The target is a winged helix-turn-helix domain-containing protein from Acidobacteriota.

Target sequence: MDAMATVEEIGTAAGIVWRFLRAEGPATLTSTERSVSLPRSLVSMALGWLAREGKLVVEIGERSVHYSVTD
Starting binder sequence: MSKEERIYEKAFEKIEEKAEEVDSELLKIAYYNFWGSLLLDGLGGPDKAIEKVKEFWEKVAGKSPELKEEFEEVIEALEEIAKEILEELKQ

Structure prediction before any mutation:
């Protein structure tokens, strides 16, 4: 496994995470990583990618953070 | 491996190290947002990558003022990493 994530890896993970959150969001980071079966670090990179694209919505609650996506 | 690839690999290792030093998911995502933006914006990209992180955070900071100071520390760390990238590319 590479120490450095590639554009292709992050883009693929972002698509997977987007589809999950579109269907099942809002969801926590833990729920997302378990559901998509990707490492937490790669899911975090995918969330950062979606944020860069302006697609990520973050809802900060008292005990957890929930993520969802826009079109 | 080219000089540029090695410089970026080192930068990624620093980004990952910094992300591990913070407890906040949002701060970790900010660090990884920088990496993704750096990859997309190419070699001219460290300053632009930081701009993308700031744009994200301005939206989130409005929702979570208690993280504002910590986010400013993230930006300072990213500026140091960006400076190192640019200095090494000059060599």

Every structure and binding outcome here is a computed estimate, inferred from predicted interfaces; none has been measured in the laboratory.

Consider first L40K, on the binder's helix 2. In the starting design, L40 rests against W49 and R52 of the target. What happens when this greasy side chain becomes a long, positively charged one, with the target's R52 already close by?

Result: the variant is superior by the score, and L40K is carried forward into the working design. K40 keeps both contacts and adds a salt bridge to the target's E53. That new charge pairing probably outweighs the nearby positive charge of R52.

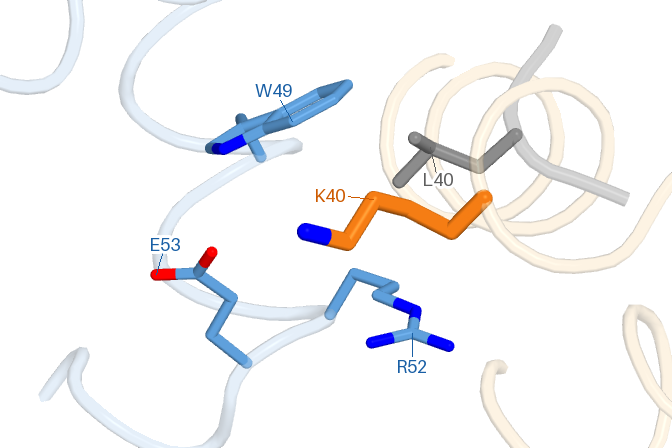
L40K, with the old side chain in gray, the new one in orange and the target's W49, R52 and E53 in blue. Only one of the repeated predictions is pictured each time, with dashes for its possible hydrogen bonds; the text goes by what most predictions agree on, which may be fewer bonds.

One position earlier on helix 2, L39 touches the target's V7 and W49. Both partners are hydrophobic. Does the mutation L39N, which puts a polar amide there, help or hurt?

Result: predicted binding is weaker, and L39 stays. N39 still reaches V7 but loses W49, and F12 of the binder loses the target's M45, although W35 gains contacts with M4 and V7. A polar side chain is likely a poor match for this greasy patch.

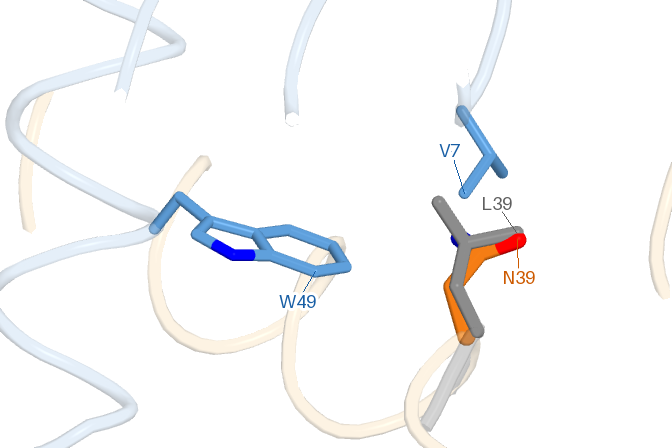
L39N beside the target's V7 and W49.

Now take E25, also on helix 2, which lies against the target's L29 and hydrogen-bonds to its Y67. E25D keeps the negative charge but shortens the side chain. Is the shorter acid an advantage?

Result: predicted affinity is higher, so the working design now carries D25 as well as K40. D25 keeps L29 and forms a salt bridge with the target's R40. Nearby, L26 gains V65 and Y67. The new charge pairing is a plausible reason for the gain.

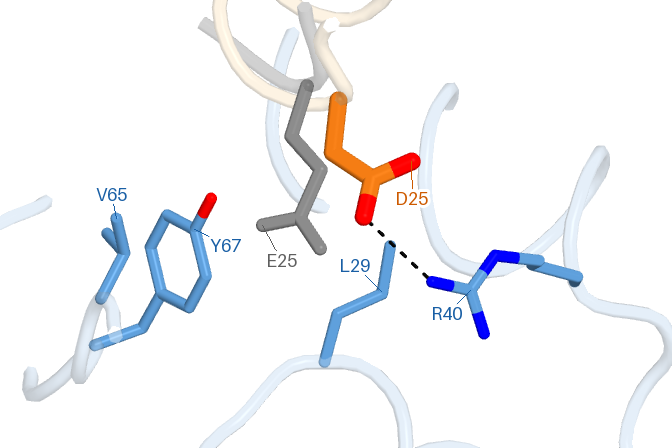
E25D with the target's L29, R40, V65 and Y67.

That brings up L26 itself, which sits on helix 2 against I60, V65 and Y67 of the target. If the surroundings are this hydrophobic, would a larger, aromatic side chain do even better? The mutation is L26F.

Result: the variant is far inferior by the score, and L26 is kept. F26 touches V58 but gives up all three of the old partners. The ring is probably too bulky or too rigid to fit where leucine does.

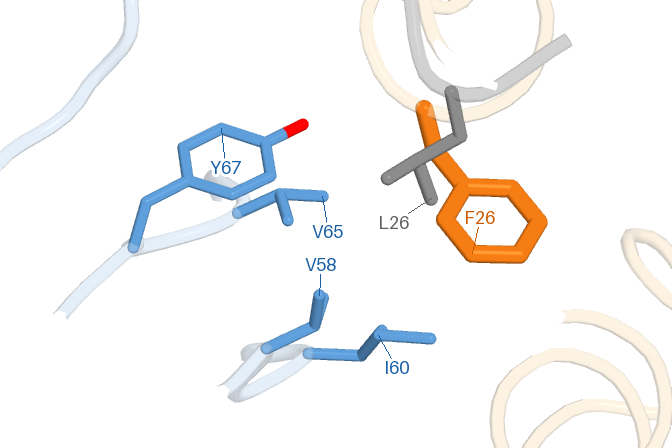
L26F with the target's V58, I60, V65 and Y67.

Further along helix 2, S37 makes a hydrogen bond to the target's R52. S37H replaces a small polar side chain with a larger one that is also polar. What should we expect?

Result: the two designs are practically level in predicted binding, and the working design keeps S37. H37 lies against R52 without the hydrogen bond, and the binder's D41 loses its salt bridge to the same arginine. N33 gains a hydrogen bond to the backbone of the target's G48, so gains and losses may roughly cancel.

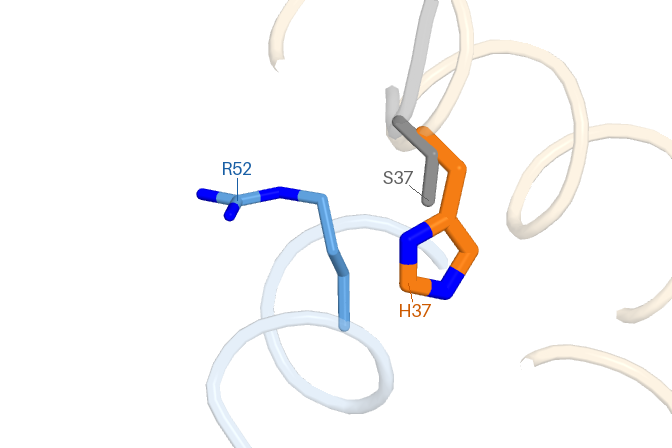
S37H beside the target's R52.

On helix 3, V60 presses against V58 of the target. V60L adds a little more hydrophobic bulk. Is there room for it?

Result: predicted affinity is lower, and V60 remains. L60 still meets V58, but F12 and W35 of the binder both lose the target's M4. The extra size may be hard to accommodate, though the contacts do not prove it.

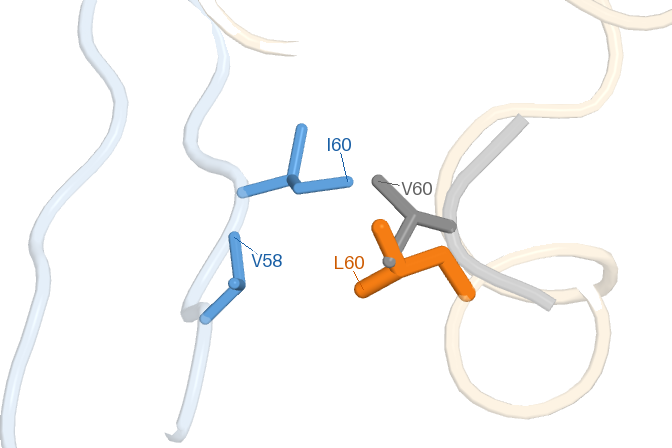
V60L with the target's V58 and I60.

What if four positions change at once? This variant combines F12Y on helix 1, D25N and Y32M on helix 2, and K63R on helix 3. In the working design, F12 touches the target's M4 and M45, D25 meets L29 and pairs with R40, Y32 lies on S44 and M45, and K63 rests on I60.

Result: predicted binding is far weaker, and none of the four is adopted. The model gives no reliable placement for the new side chains, so their contacts cannot be read. D25N does remove the charge that pairs with R40, but the blame cannot be assigned to any single mutation.

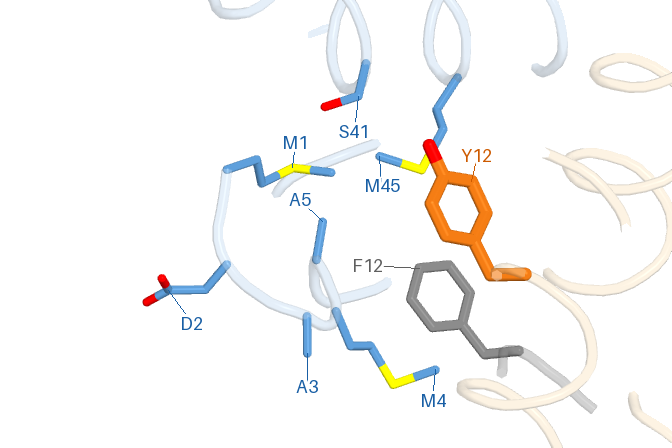
F12Y with the target's M1, D2, A3, M4, A5, S41 and M45.

Return to K63 alone, on helix 3 against the target's I60. K63Y trades a flexible charged chain for an aromatic ring. Would a ring suit a hydrophobic neighbor?

Result: the variant is much the poorer by the score, and K63 stays. Y63 keeps I60, yet contacts elsewhere are lost: F12 leaves M4, L26 leaves Y67 and N33 leaves G48. A bulky ring may disturb how the binder settles on the target.

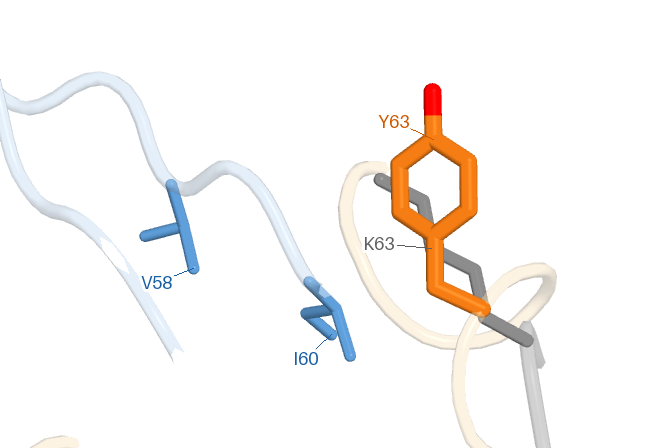
K63Y with the target's V58 and I60.

S37 comes up again, with its hydrogen bond to the target's R52. This time the mutation is S37A, which removes the hydroxyl and little else. How much can one small polar group matter?

Result: a great deal, according to the prediction, for binding is far weaker and S37 is retained. A37 merely touches R52. Histidine also lost the hydrogen bond here without a clear penalty, so that bond alone cannot be the explanation; having some polar side chain beside R52 may be what counts.

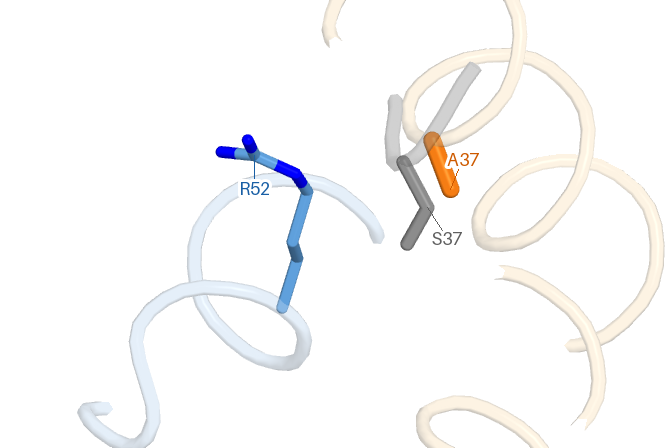
S37A beside the target's R52.

Another group of four: E13L on helix 1, W35F on helix 2, and K52R and V60A on helix 3. E13 has no lasting contact with the target, W35 touches M4, K52 lies along R52 despite their matching charges, and V60 meets V58. Can the interface absorb all four?

Result: predicted affinity is far lower, and the working design is unchanged. L13 makes only a faint contact with M1, F35 has only a slight one with V7 in place of M4, and R52 of the binder has no stable partner. A60 keeps V58. Lost hydrophobic bulk at 35 and 60 may contribute, but the mutations are not separated.

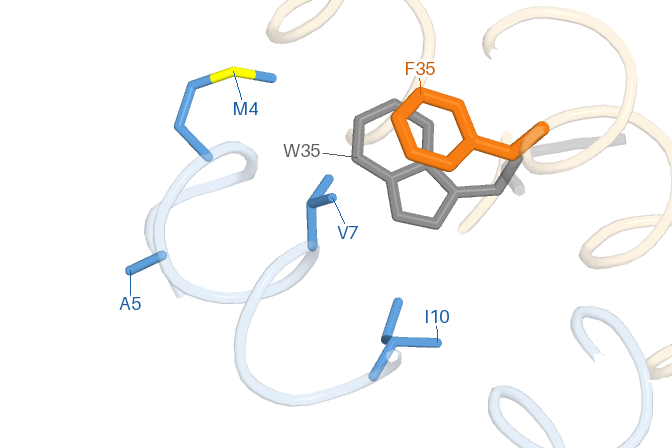
W35F with the target's M4, A5, V7 and I10.

Next come F12L, K40I, K52M and V60S together. F12 holds the target's M4 and M45, K40 pairs with E53, K52 lies along R52, and V60 covers V58. Two charges and one aromatic ring disappear, while a polar group arrives at 60. Does the complex hold?

Result: the variant is far inferior by the score, and all four original residues stay. The new side chains cannot be placed with confidence. Losing the charge that pairs with E53 may hurt, but the group offers no way to tell which change matters most.

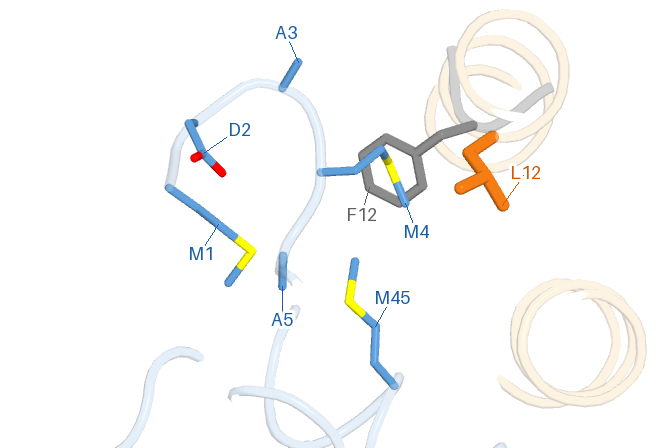
F12L with the target's M1, D2, A3, M4, A5 and M45.

F56, on the binder's helix 3, sits among the target's A51, L56 and V58. F56Y keeps the ring and adds one hydroxyl. Is that small polar addition tolerated?

Result: predicted binding is weaker, and F56 is kept. Y56 retains A51 but loses both L56 and V58. The hydroxyl is likely unwelcome in such hydrophobic surroundings.

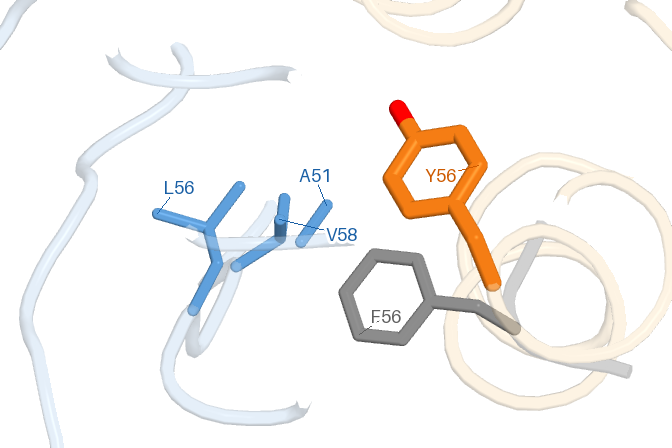
F56Y with the target's A51, L56 and V58.

And what of trimming rather than adding? I29, on helix 2, reaches S44, L47 and Y67 of the target. I29V keeps the side chain greasy and branched but removes one carbon.

Result: predicted affinity falls steeply, and I29 stays. V29 holds on to L47 but loses S44 and Y67. The shorter side chain probably fills this site less well.

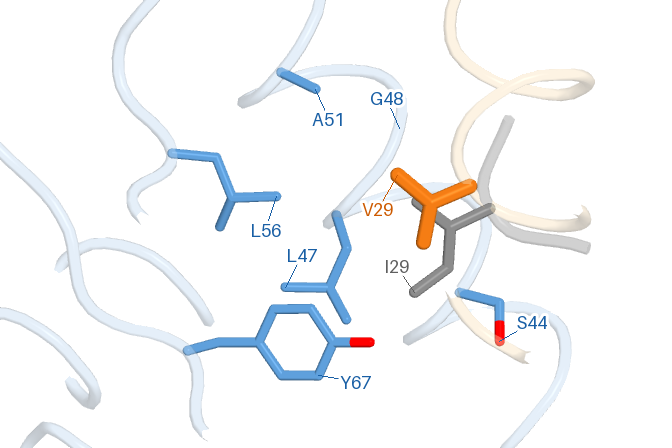
I29V with the target's S44, L47, G48, A51, L56 and Y67.

Consider F12Y and E16I on helix 1, N33E on helix 2 and K63Q on helix 3, all at once. F12 touches the target's M4 and M45, E16 only grazes M1 and M45, N33 meets G48 and R52, and K63 lies on I60. Do these four work together?

Result: predicted binding is stronger, and all four join K40 and D25 in the working design. Y12 adds A5 to its contacts, while I16 still only grazes M45. E33 adds A51 and a hydrogen bond to the backbone of R52, and Q63 hydrogen-bonds to the backbones of V58 and I60. The added polar contacts may help, but no mutation can claim the gain alone.

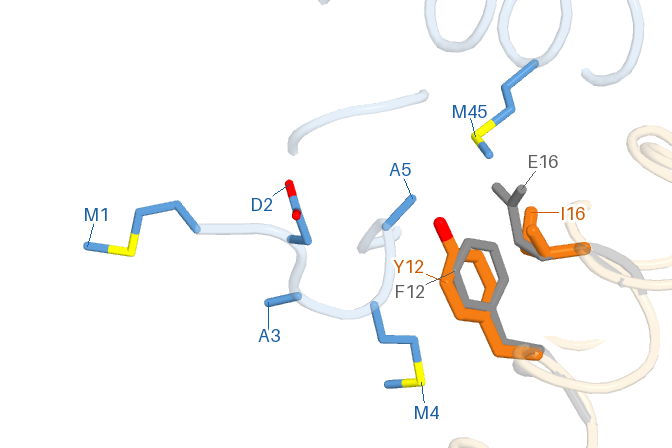
F12Y and E16I with the target's M1, D2, A3, M4, A5 and M45.

Suppose Y12F reverses one of those changes, alongside I29M, E33R and D41N on helix 2. Y12 now touches M4, A5 and M45; I29 covers S44, L47 and Y67; E33 contacts G48, A51 and R52; and D41 forms a salt bridge with R52. What follows?

Result: the variant is far worse in predicted binding, and the working design stands. Its side chains have no dependable modelled position. E33R and D41N together replace negative charge with positive or neutral groups near the target's R52, a likely handicap, though the separate effects remain unknown.

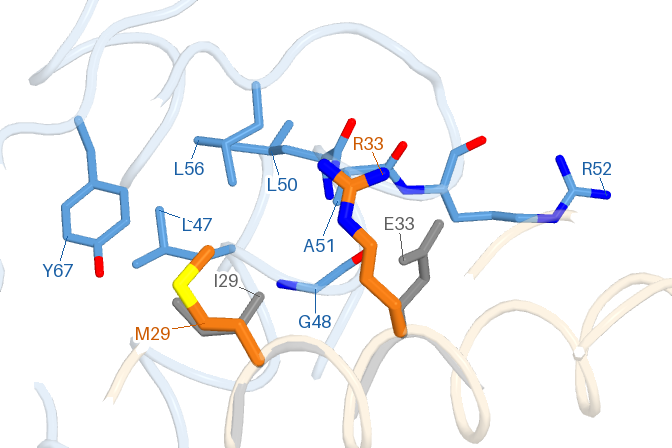
E33R and I29M, with the variant laid onto the earlier design's pose, near the target's L47, G48, L50, A51, R52, L56 and Y67.

E9, on helix 1, rests against the target's M4. E9M offers methionine to methionine. Does like favor like?

Result: not by the score, which makes the variant inferior, so E9 remains. M9 touches both M1 and M4, but W35 loses its hydrogen bond to the backbone of A5, and L39 loses T6. Those losses elsewhere may offset the local gain.

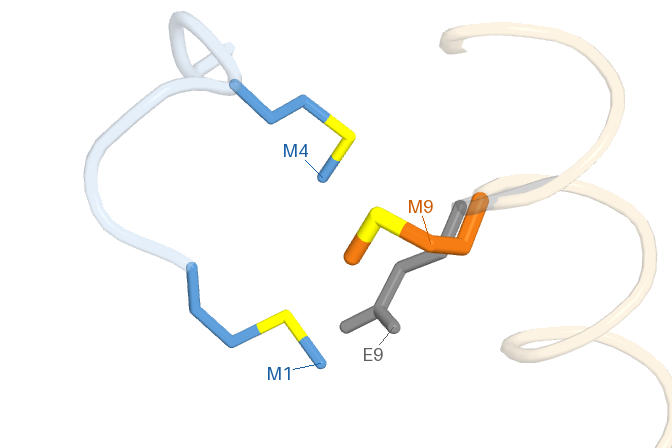
E9M with the target's M1 and M4.

Finally, combine Y32G, G36V and K40L on helix 2 with K52R on helix 3. Y32 lies on S44 and M45, G36 barely meets W49, and K40 and K52 sit near the like-charged R52. What does this exchange of bulk and charge do?

Result: predicted affinity is about the same, and the working design is not replaced. G32 has only faint contacts, while V36 reaches I10 and W49, and L40 reaches V7, W49 and R52. E33 and Q63 each lose a hydrogen bond, to the backbones of R52 and V58 respectively. New hydrophobic contacts may compensate for what is lost.

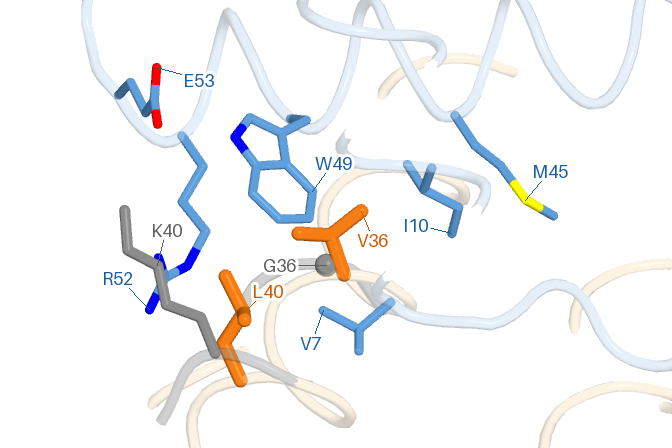
K40L and G36V with the target's V7, I10, M45, W49, R52 and E53.

The best design overall is therefore the working design with L40K, E25D, F12Y, E16I, N33E and K63Q. Its predicted binding is far stronger than that of the starting design.

Final binder sequence: MSKEERIYEKAYEKIIEKAEEVDSDLLKIAYYEFWGSLLKDGLGGPDKAIEKVKEFWEKVAGQSPELKEEFEEVIEALEEIAKEILEELKQ

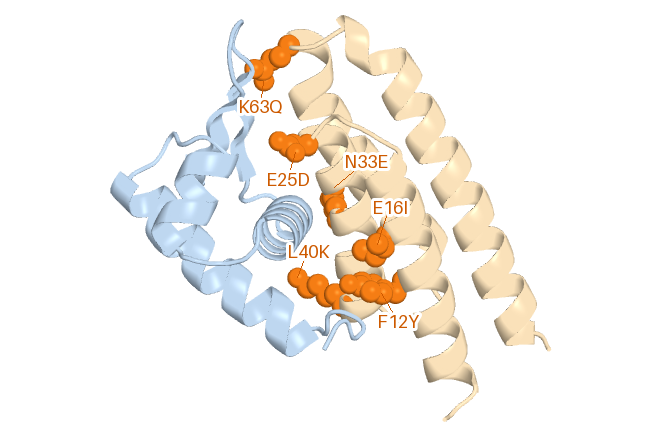
The whole final complex, with the target in pale blue, the binder in pale orange and the side chains that differ from the start as orange spheres.

What, then, do the predictions favor against this target? Helix 2 of the binder carries much of the interface, and its hydrophobic positions are exacting. They favor leucine at 26 and isoleucine at 29, facing a surface that includes the target's L47, I60 and Y67; phenylalanine at 26 and valine at 29 both fare far worse. Leucine at 39 is favored over asparagine near V7. On helix 3, F56 and V60 serve the patch around V58, where an added hydroxyl at 56 or extra bulk at 60 is best avoided.

Charge matters around that greasy core. Aspartate at 25 is favored for pairing with the target's R40. Near R52, a polar residue at 37 is favored over alanine, while E33 and D41 offer suitable negative charge, though neither has been tested alone. Lysine at 40 helps in the starting design, but leucine there is tolerated within a later group, so its value may depend on its neighbors. At 63, tyrosine is disfavored and glutamine looks promising, but only as part of a group. On helix 1, glutamate at 9 is favored over methionine, and tyrosine at 12 suits the target's M4, A5 and M45 in the best design, although it also appears in a failed group. The safest reading is to match grease with well-fitted grease, place acids near the target's arginines, and treat every lesson drawn from grouped mutations as provisional.